# Reworking a helical minibinder against a bacterial histidine kinase

The target was a histidine kinase from Alphaproteobacteria, possibly a single domain of the full protein.

Target sequence: MIDWARIAELQQDIGAEDFAELTALFLEEVEGVLDTLSDTARPEALAEQFHFLKGSALNIGFRRLAELCALAEHVAISGQPCGAPIARLRKAYAESKALFLSSEGRRALAG

The starting design was an 85-residue minibinder: SKALRRNQRERRTLRRAVAAVKGVQGEPTQEDLEAIYEEAAGGYLAEAEEQGAGDETEQILDFLQFLYIIIRELLLIKRRRYRAQ

Predicted starting complex, target first:
């Protein structure tokens, strides 16, 4: 689900205060793109959105989300329907966000 | 291993970029973003070439995109803090 070792490395390298604010910006941006996803959009537009989401998820260590974004990008490039991929992305994001913001997740980062 | 060397290369590059962002005087500008990114990306590419990472093209491009986004966002945070003083 989440690559906690990667997140800890990023927090160490960036600094805790900057990392906290960076993650807030990350969540806002990802949510904005997720809200605009439509299975009736052009395949090229969906592929670009999935590629952006993949890069954003890798940035913050949302490993499962990044994997699903890569699969969704492939589906879009292949011209196949993206409704199920979109639903899976939204669910994985919600689960990852909840875990990331939980007291247990915050303590892992504080470590 | 290749994966370990790549991770270390990425971390060194990120640390130097973060230090460069912190060293910006006054209100951050678009020129600061471009200068910091170009130096960090150039250093990363030089290290990757020295380490013989010719088969890591996709990973290199993914990291460079990540690096740009991080530098941009850190400068945006710094600019917002500057304007709030």
């Amino acid at each position: 689900m989440i690559d906690w070792a990667r997140i800890a490395e990023l927090q160490q390298d960036i600094g805790a205060e900057d990392f906290a604010e960076l993650t807030a910006l990350f969540l806002e941006e990802v949510e904005g793109v997720l809200d605009t996803l439509s299975d009736t959009a052009r395949p090229e537009a969906l592929a670009e959105q999935f590629h952006f989401l993949k890069g954003s998820a890798l940035n913050i260590g949302f490993r499962r989300l990044a994997e699903l974004c890569a699969l969704a990008e492939h589906v879009a490039i292949s011209g196949q329907p993206c409704g199920a991929p979109i639903a899976r992305l939204r669910k994985a994001y919600a689960e990852s966000k909840a875990l990331f913001l939980s007291s247990e997740g915050r303590r892992a980062l504080a470590g | 291993s290749k994966a370990l060397r790549r991770n270390q290369r990425e971390r060194r590059t990120l640390r130097r970029a973060v230090a460069a962002v912190k060293g910006v005087q006054g209100e951050p500008t678009q020129e600061d973003l471009e200068a910091i990114y170009e130096e960090a990306a150039g250093g990363y590419l030089a290290e990757a070439e020295e380490q013989g990472a010719g088969d890591e093209t996709e990973q290199i491009l993914d990291f460079l995109q990540f690096l740009y986004i991080i530098i941009r966002e850190l400068l945006l945070i710094k600019r917002r803090r500057y304007r709030a003083q």

All structures and changes in binding described here were computed, not measured.

The binder rested its first and third helices against a helical, largely acidic face of the target. From helix 1, E10, R11 and R15 formed salt bridges with target R6, E9 and D13, while L14 and V18 lay against target I14. From helix 3, F66 met target L10 and N59, and I70, E73, L74 and I77 lined the stretch from target D18 to L25. Binder R81 paired with target E17, D18 and E21.

Each variant was compared with the parent sequence, meaning the best design up to that point. Replacements always refer to the binder.

## 1. R11M + E58M + L74I + I77V

Predicted binding was far weaker with R11M + E58M + L74I + I77V, and the binder had no reliable placement. R11 had formed salt bridges with target E9 and D13 and a hydrogen bond to Q12, which uncharged methionine cannot reproduce. The replacements at 74 and 77 also altered side chains resting on the target, so the loss could not be assigned to one change.

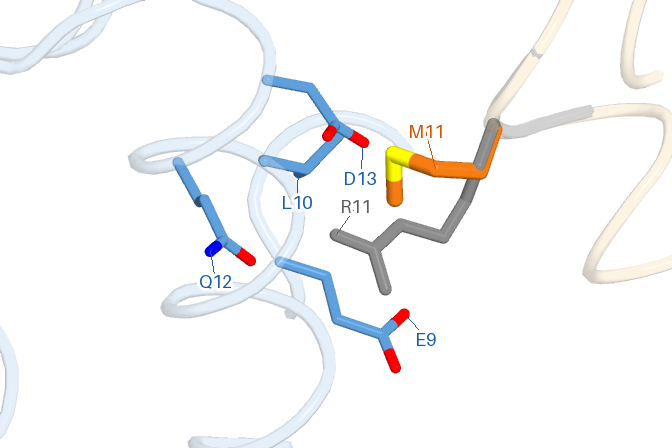
R11M near target E9, Q12 and D13, with the variant overlaid on the parent's pose (old side chain gray, new one orange, target residues blue). Only one of the repeated predictions is pictured each time, with dashes for its possible hydrogen bonds; the text follows the consensus of the predictions, so the two can differ.

## 2. L76E

L76E was predicted to diminish binding sharply. Neither side chain at this helix 3 position kept a steady hold on the target, although binder R81 lost its salt bridge to target E17. Extra negative charge near an acidic surface may have been unfavorable, but the contacts did not explain so large a drop.

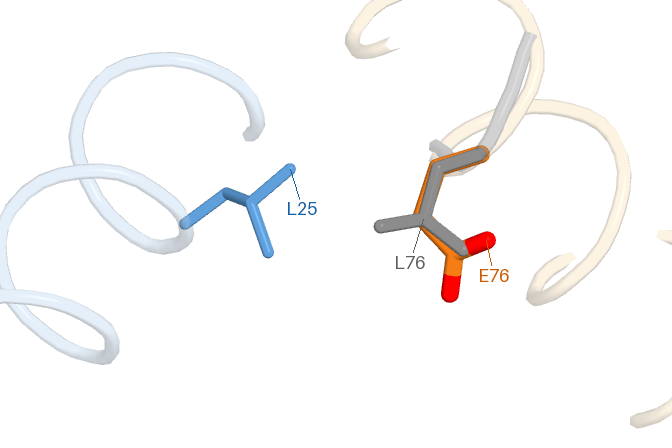
L76E and target L25, with the old binder overlaid on the new pose.

## 3. L14A

With L14A, predicted affinity fell steeply. The leucine had reached from helix 1 to target D13 and I14, whereas alanine made no lasting contact. Its lone methyl group was probably too short to cover the hydrophobic side chain of target I14.

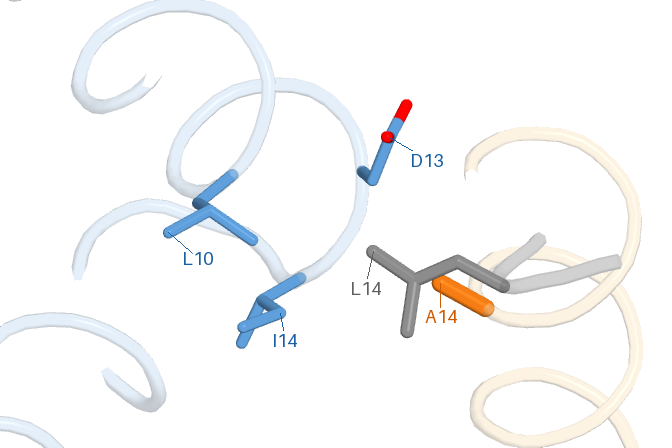
L14A beside target L10, D13 and I14.

## 4. R11K + L14T + Q65I + F66Y

The combination R11K + L14T + Q65I + F66Y scored far below the parent sequence. Lysine kept the salt bridge to target E9 but gave up D13 and Q12, and threonine lost the leucine's contacts, as alanine had. On helix 3, I65 reached target H51, while Y66 traded target L10 for L58 and made a backbone hydrogen bond with N59. The losses on helix 1 plausibly outweighed these gains.

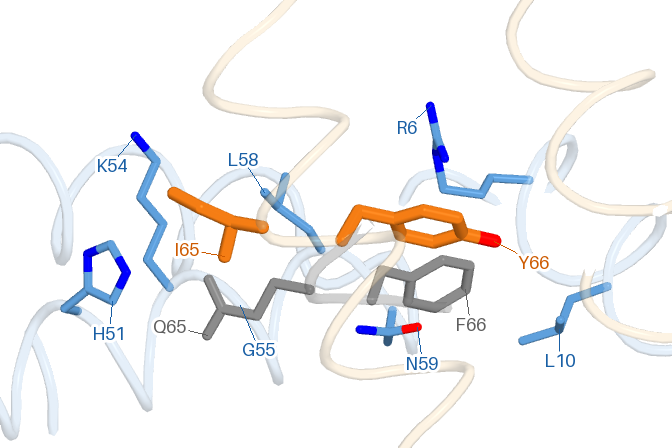
F66Y and Q65I with target L10, H51, L58 and N59.

## 5. F66I

F66I gave weaker predicted binding. Isoleucine kept target N59 but, like tyrosine, touched L58 in place of L10. Contacts shifted along helix 3: binder D62 and Q65 engaged target K54 and H51, while I70, L74 and R81 lost target L22, D18 and E17, respectively. The phenyl ring may have helped seat the whole helix.

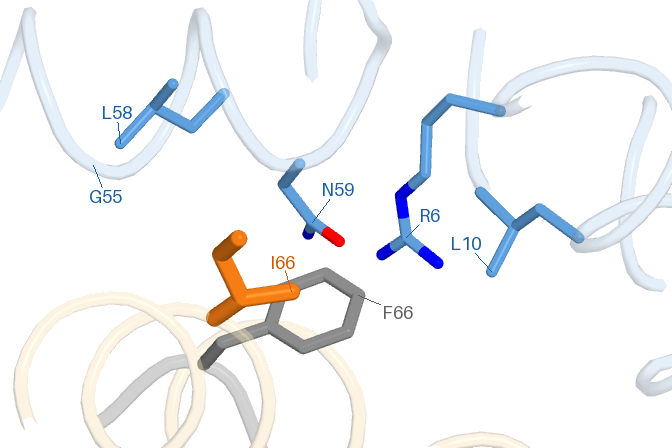
F66I among target L10, G55, L58 and N59.

## 6. R11A

Predicted affinity dropped heavily with R11A, and no dependable pose emerged. Alanine has neither the reach nor the charge to engage target E9, Q12 and D13. As a lone replacement, it showed how much the modelled complex relied on this arginine.

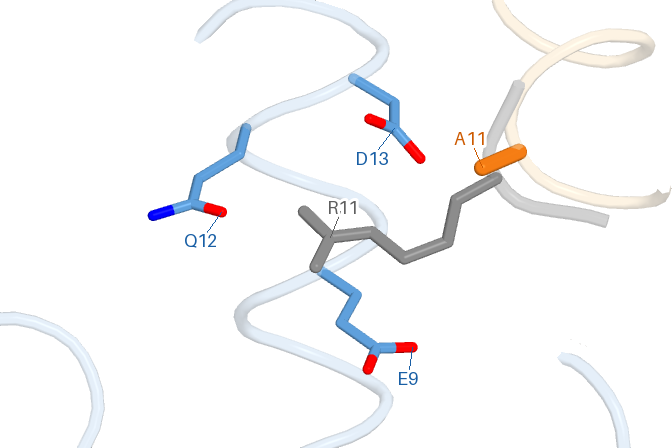
R11A facing target E9, Q12 and D13.

## 7. R11L

R11L also scored far below the parent sequence, leaving the binding geometry uncertain. Leucine offers more bulk than alanine but cannot pair with carboxylates. Hydrophobic surface alone apparently did not satisfy target E9 and D13.

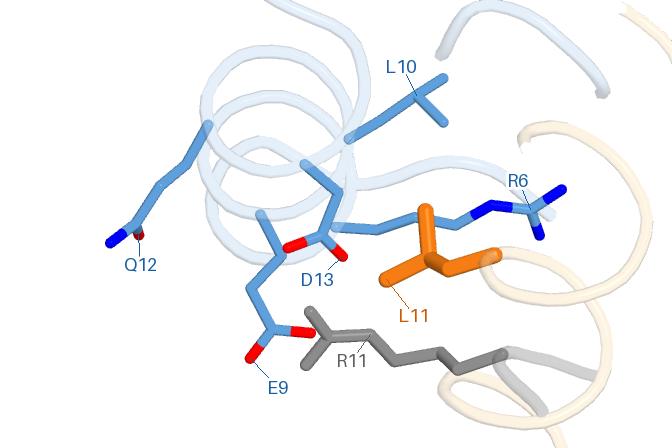
R11L near target E9, L10, Q12 and D13.

## 8. F66M + I70V + R80P + R81Q

Together, F66M + I70V + R80P + R81Q were predicted to diminish binding greatly, and the complex could not be modelled with confidence. The set removed the ring on target L10, shortened the side chain on target L22 and neutralized the partner of target E17, D18 and E21. It also put a proline into helix 3, where it could disrupt backbone hydrogen bonding. Any of these could have contributed.

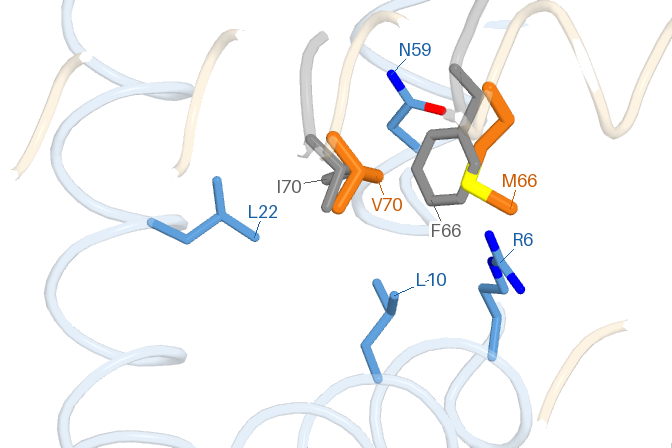
F66M and I70V with target L10, L22 and N59.

## 9. R11G + E58W + I77K + R81V

For R11G + E58W + I77K + R81V, predicted binding was much weaker, again without a trustworthy pose. Two arginines that had paired with target acids were gone, and a charged lysine replaced the isoleucine that had lain on target L22 and L25. Losing R11 might have been enough, so little could be learned about the other replacements.

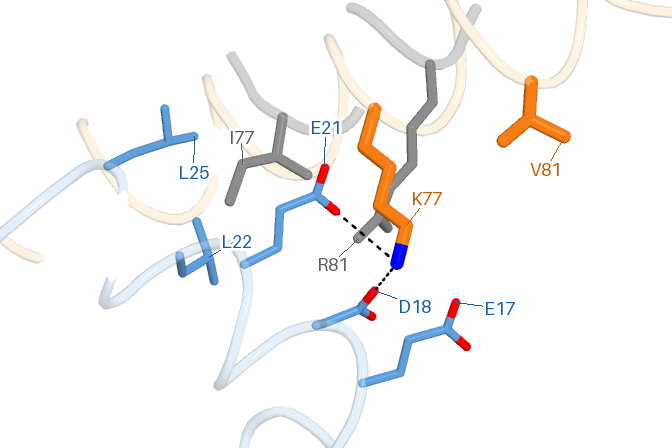
I77K and R81V opposite target E17, D18, E21, L22 and L25.

## 10. I69Q

Predicted affinity fell with I69Q. The glutamine touched target F26, where isoleucine had made no steady contact, but binder R81 lost its salt bridge to target E17. A polar amide may be a poor neighbor for an aromatic ring, so the added contact need not have been a useful one.

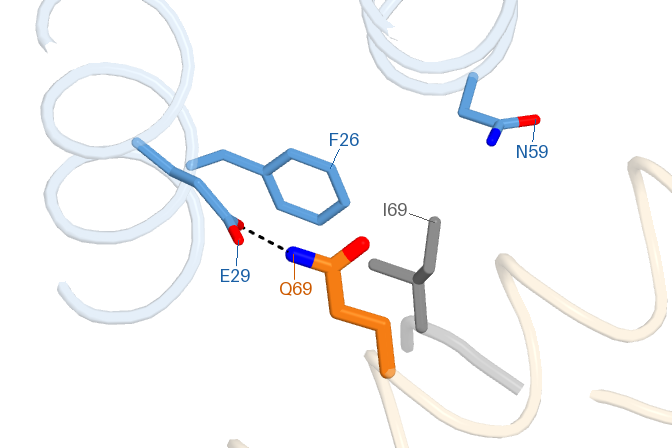
I69Q near target F26, E29 and N59.

## 11. E10Q

E10Q left predicted binding essentially unchanged and was not kept. The salt bridge to target R6 faded to a glancing contact, while binder R80 gained one with target E21. Either the R6 pairing contributed little or the new one made up for it.

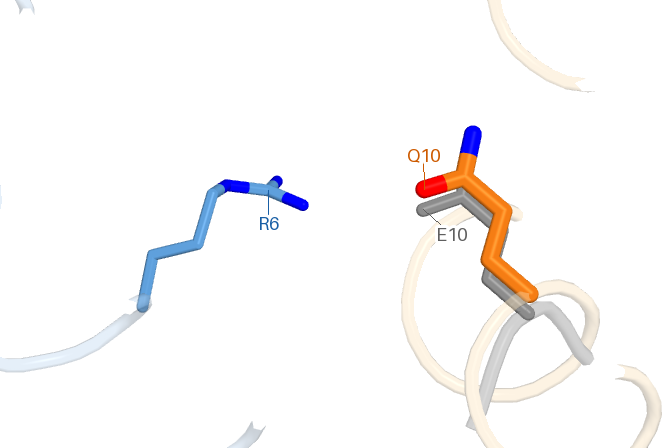
E10Q beside target R6.

## 12. R11N

With R11N, predicted binding was far weaker and the binder's position was unresolved. Asparagine can form hydrogen bonds, but it is short and neutral. Target E9 and D13 seemed to need a long, positively charged partner, with polarity alone falling short.

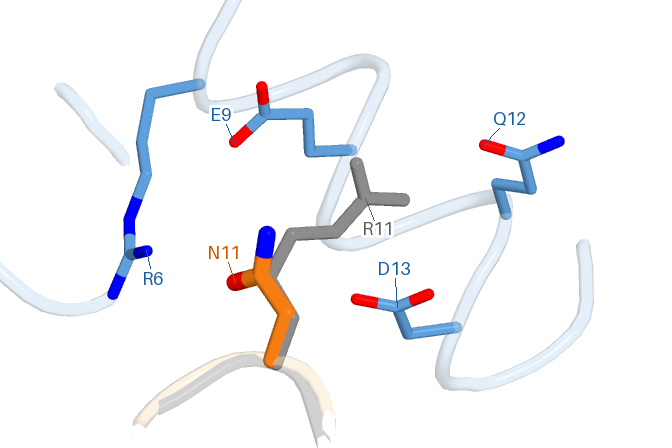
R11N near target E9, Q12 and D13, with the variant overlaid on the parent's pose.

## 13. E10D + K22S + G23A + R80K

E10D + K22S + G23A + R80K was predicted to boost binding and became the parent sequence. Aspartate preserved the salt bridge to target R6, and K80 formed one with target E21, where R80 had only grazed target L25. Serine gave up a marginal contact with target I14 and D18. A23 made no steady contact, though alanine generally stabilizes a helix better than glycine. No single replacement could be credited.

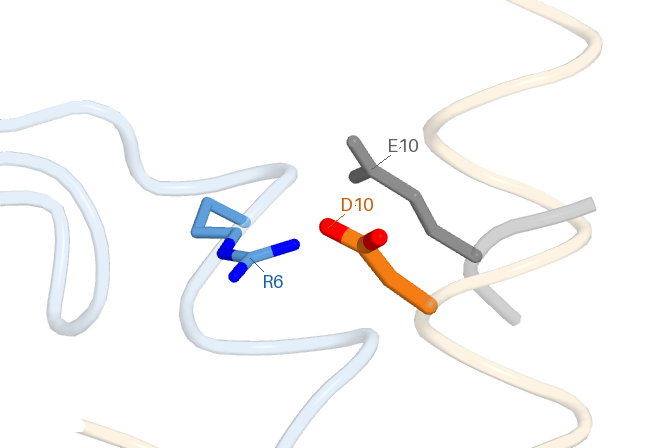
E10D beside target R6.

## 14. Q30E

Q30E scored level with the new parent sequence and was not carried forward. This helix 2 position had no lasting contact with the target as either glutamine or glutamate, which probably explains why the added charge mattered little.

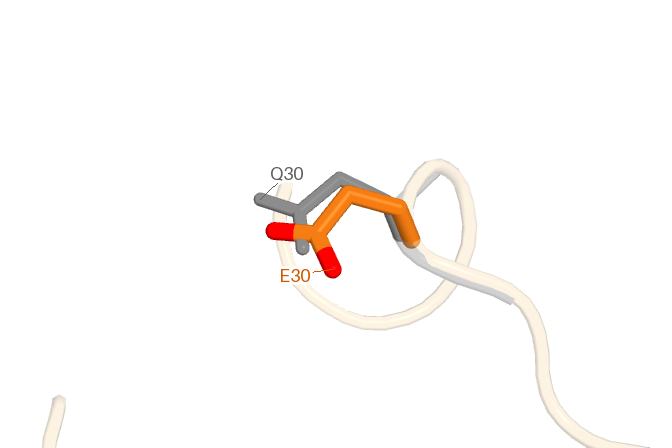
Q30E, with no target residue close enough to draw.

## 15. S22K + Q25E + Y37F + Y68L

Predicted binding weakened with S22K + Q25E + Y37F + Y68L. The restored lysine again only brushed target I14 and D18, and the other positions, in a loop and helices 2 and 3, stayed out of steady contact. The interface offered no clear explanation.

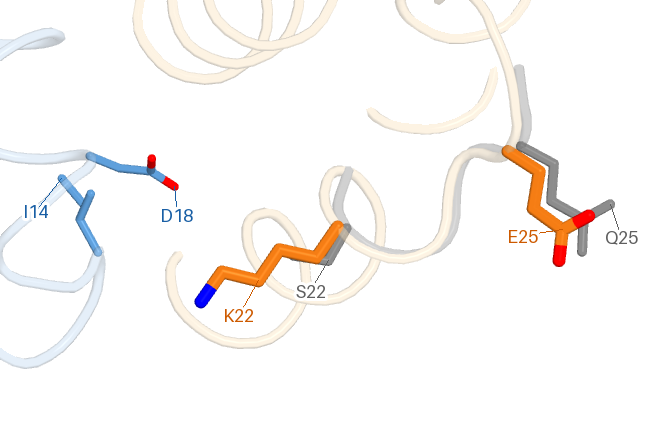
S22K and Q25E, with target I14 and D18.

## 16. Y68K

Predicted affinity rose with Y68K, which was added to the parent sequence. Neither tyrosine nor lysine held a contact with the target from this helix 3 position, but binder D62 gained a hydrogen bond to target H51. The benefit was presumably indirect, perhaps from a small shift of the helix or from more positive charge near an acidic target.

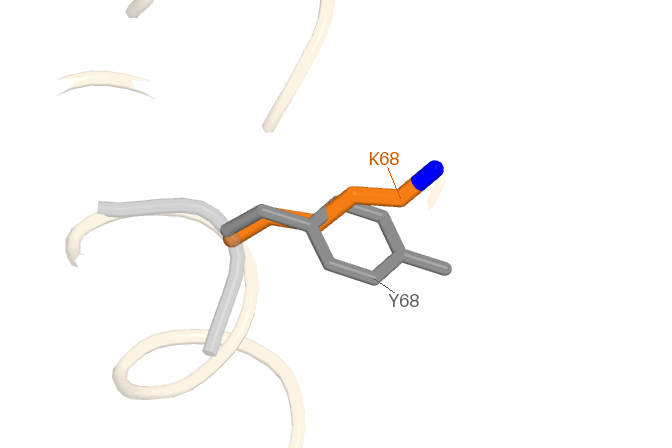
Y68K, with no target residue near enough to be shown.

## 17. L4R + E49A + K78P + K80R

L4R + E49A + K78P + K80R scored far below the parent sequence and yielded no credible pose. Of these positions, only K80 had engaged the target, through E21, and arginine had been tolerated there in the starting design. The likeliest culprit was the proline, which could distort helix 3 between binder I77 and R81, though it was not tested alone.

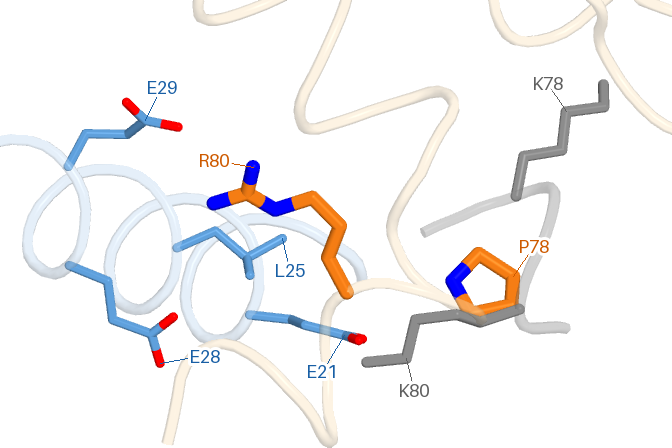
K78P and K80R near target E21, L25, E28 and E29, with the variant overlaid on the parent's pose.

## 18. L4R + S22K + K68F + L76E

Predicted affinity fell a long way with L4R + S22K + K68F + L76E. None of the new side chains made more than a fleeting contact. Elsewhere, binder E73 gained target L22, but D62 lost target H51 and G55, and I69 lost target F26. The set undid the helpful Y68K and repeated the harmful L76E, and both may have played a part.

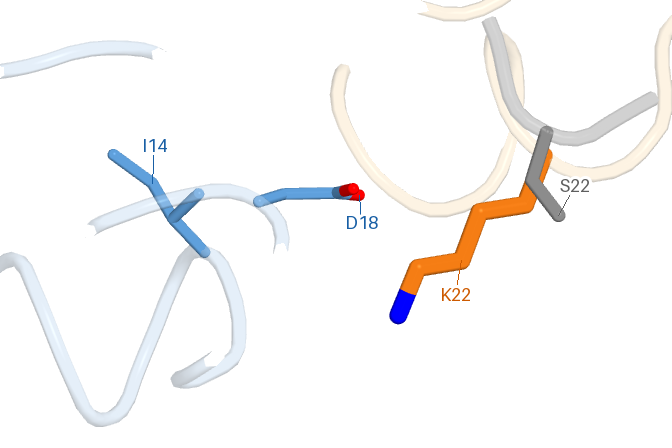
S22K near target I14 and D18.

## 19. E73L

E73L gave stronger predicted binding and was kept. The binder's glutamate had lain on target L25 and F26, hydrogen bonding to the F26 backbone but sitting close to the like charge of target E29. Leucine covered target L22, L25 and F26 with no such repulsion. The better hydrophobic match apparently outweighed losing that hydrogen bond and those from binder N7 to target R6 and E9.

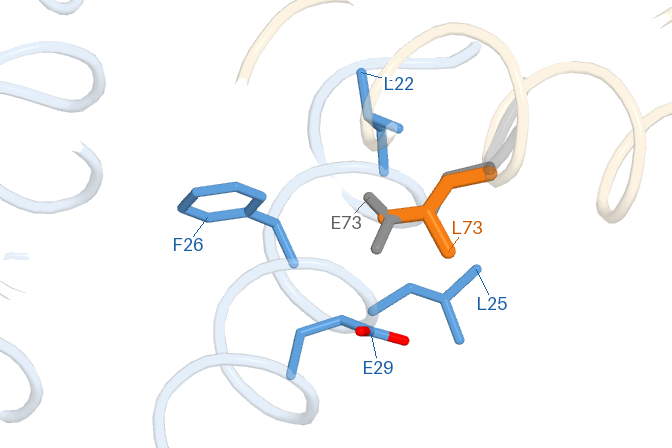
E73L against target L22, L25, F26 and E29.

## The final design

The best design overall carried E10D + K22S + G23A + Y68K + E73L + R80K. Its predicted binding was far stronger than that of the starting design, and its interface was modelled with confidence.

Final sequence: SKALRRNQRDRRTLRRAVAAVSAVQGEPTQEDLEAIYEEAAGGYLAEAEEQGAGDETEQILDFLQFLKIIIRLLLLIKRKRYRAQ

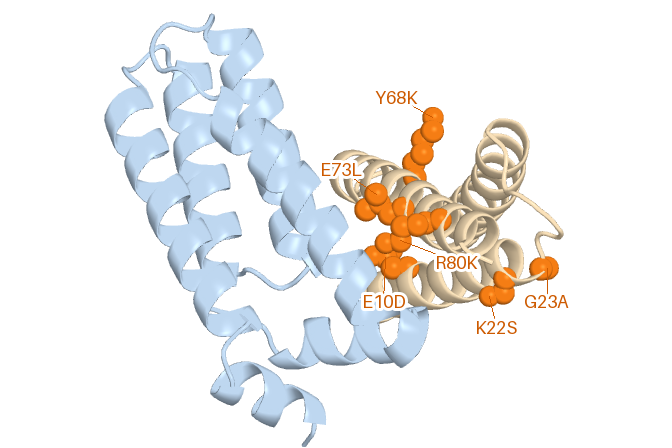
The final complex, with the target pale blue, the binder pale orange and side chains that differ from the start as orange spheres.

## What this target wants from a binder

The predictions favored a hydrophobic center flanked by positive charges. On helix 1, that meant arginine at 11 for target E9, Q12 and D13, supported by R15, and a side chain with leucine's reach at 14. On helix 3, it meant phenylalanine at 66 and nonpolar residues at 69, 70, 73, 74 and 77 over target L22, L25 and F26, with leucine preferred to glutamate at 73.

At the edges of the final model, binder K80 and R81 met the target's E17, D18 and E21 cluster, R72 paired with target E29, and E58 and D62 engaged target K54 and H51. These roles were not tested by single replacements. Lysine at 68 was favored even without a direct contact.

The predictions argued against replacing R11, shrinking L14, or putting isoleucine at 66, glutamine at 69 or glutamate at 76. Proline in helix 3 also looked risky, although it only appeared alongside other replacements.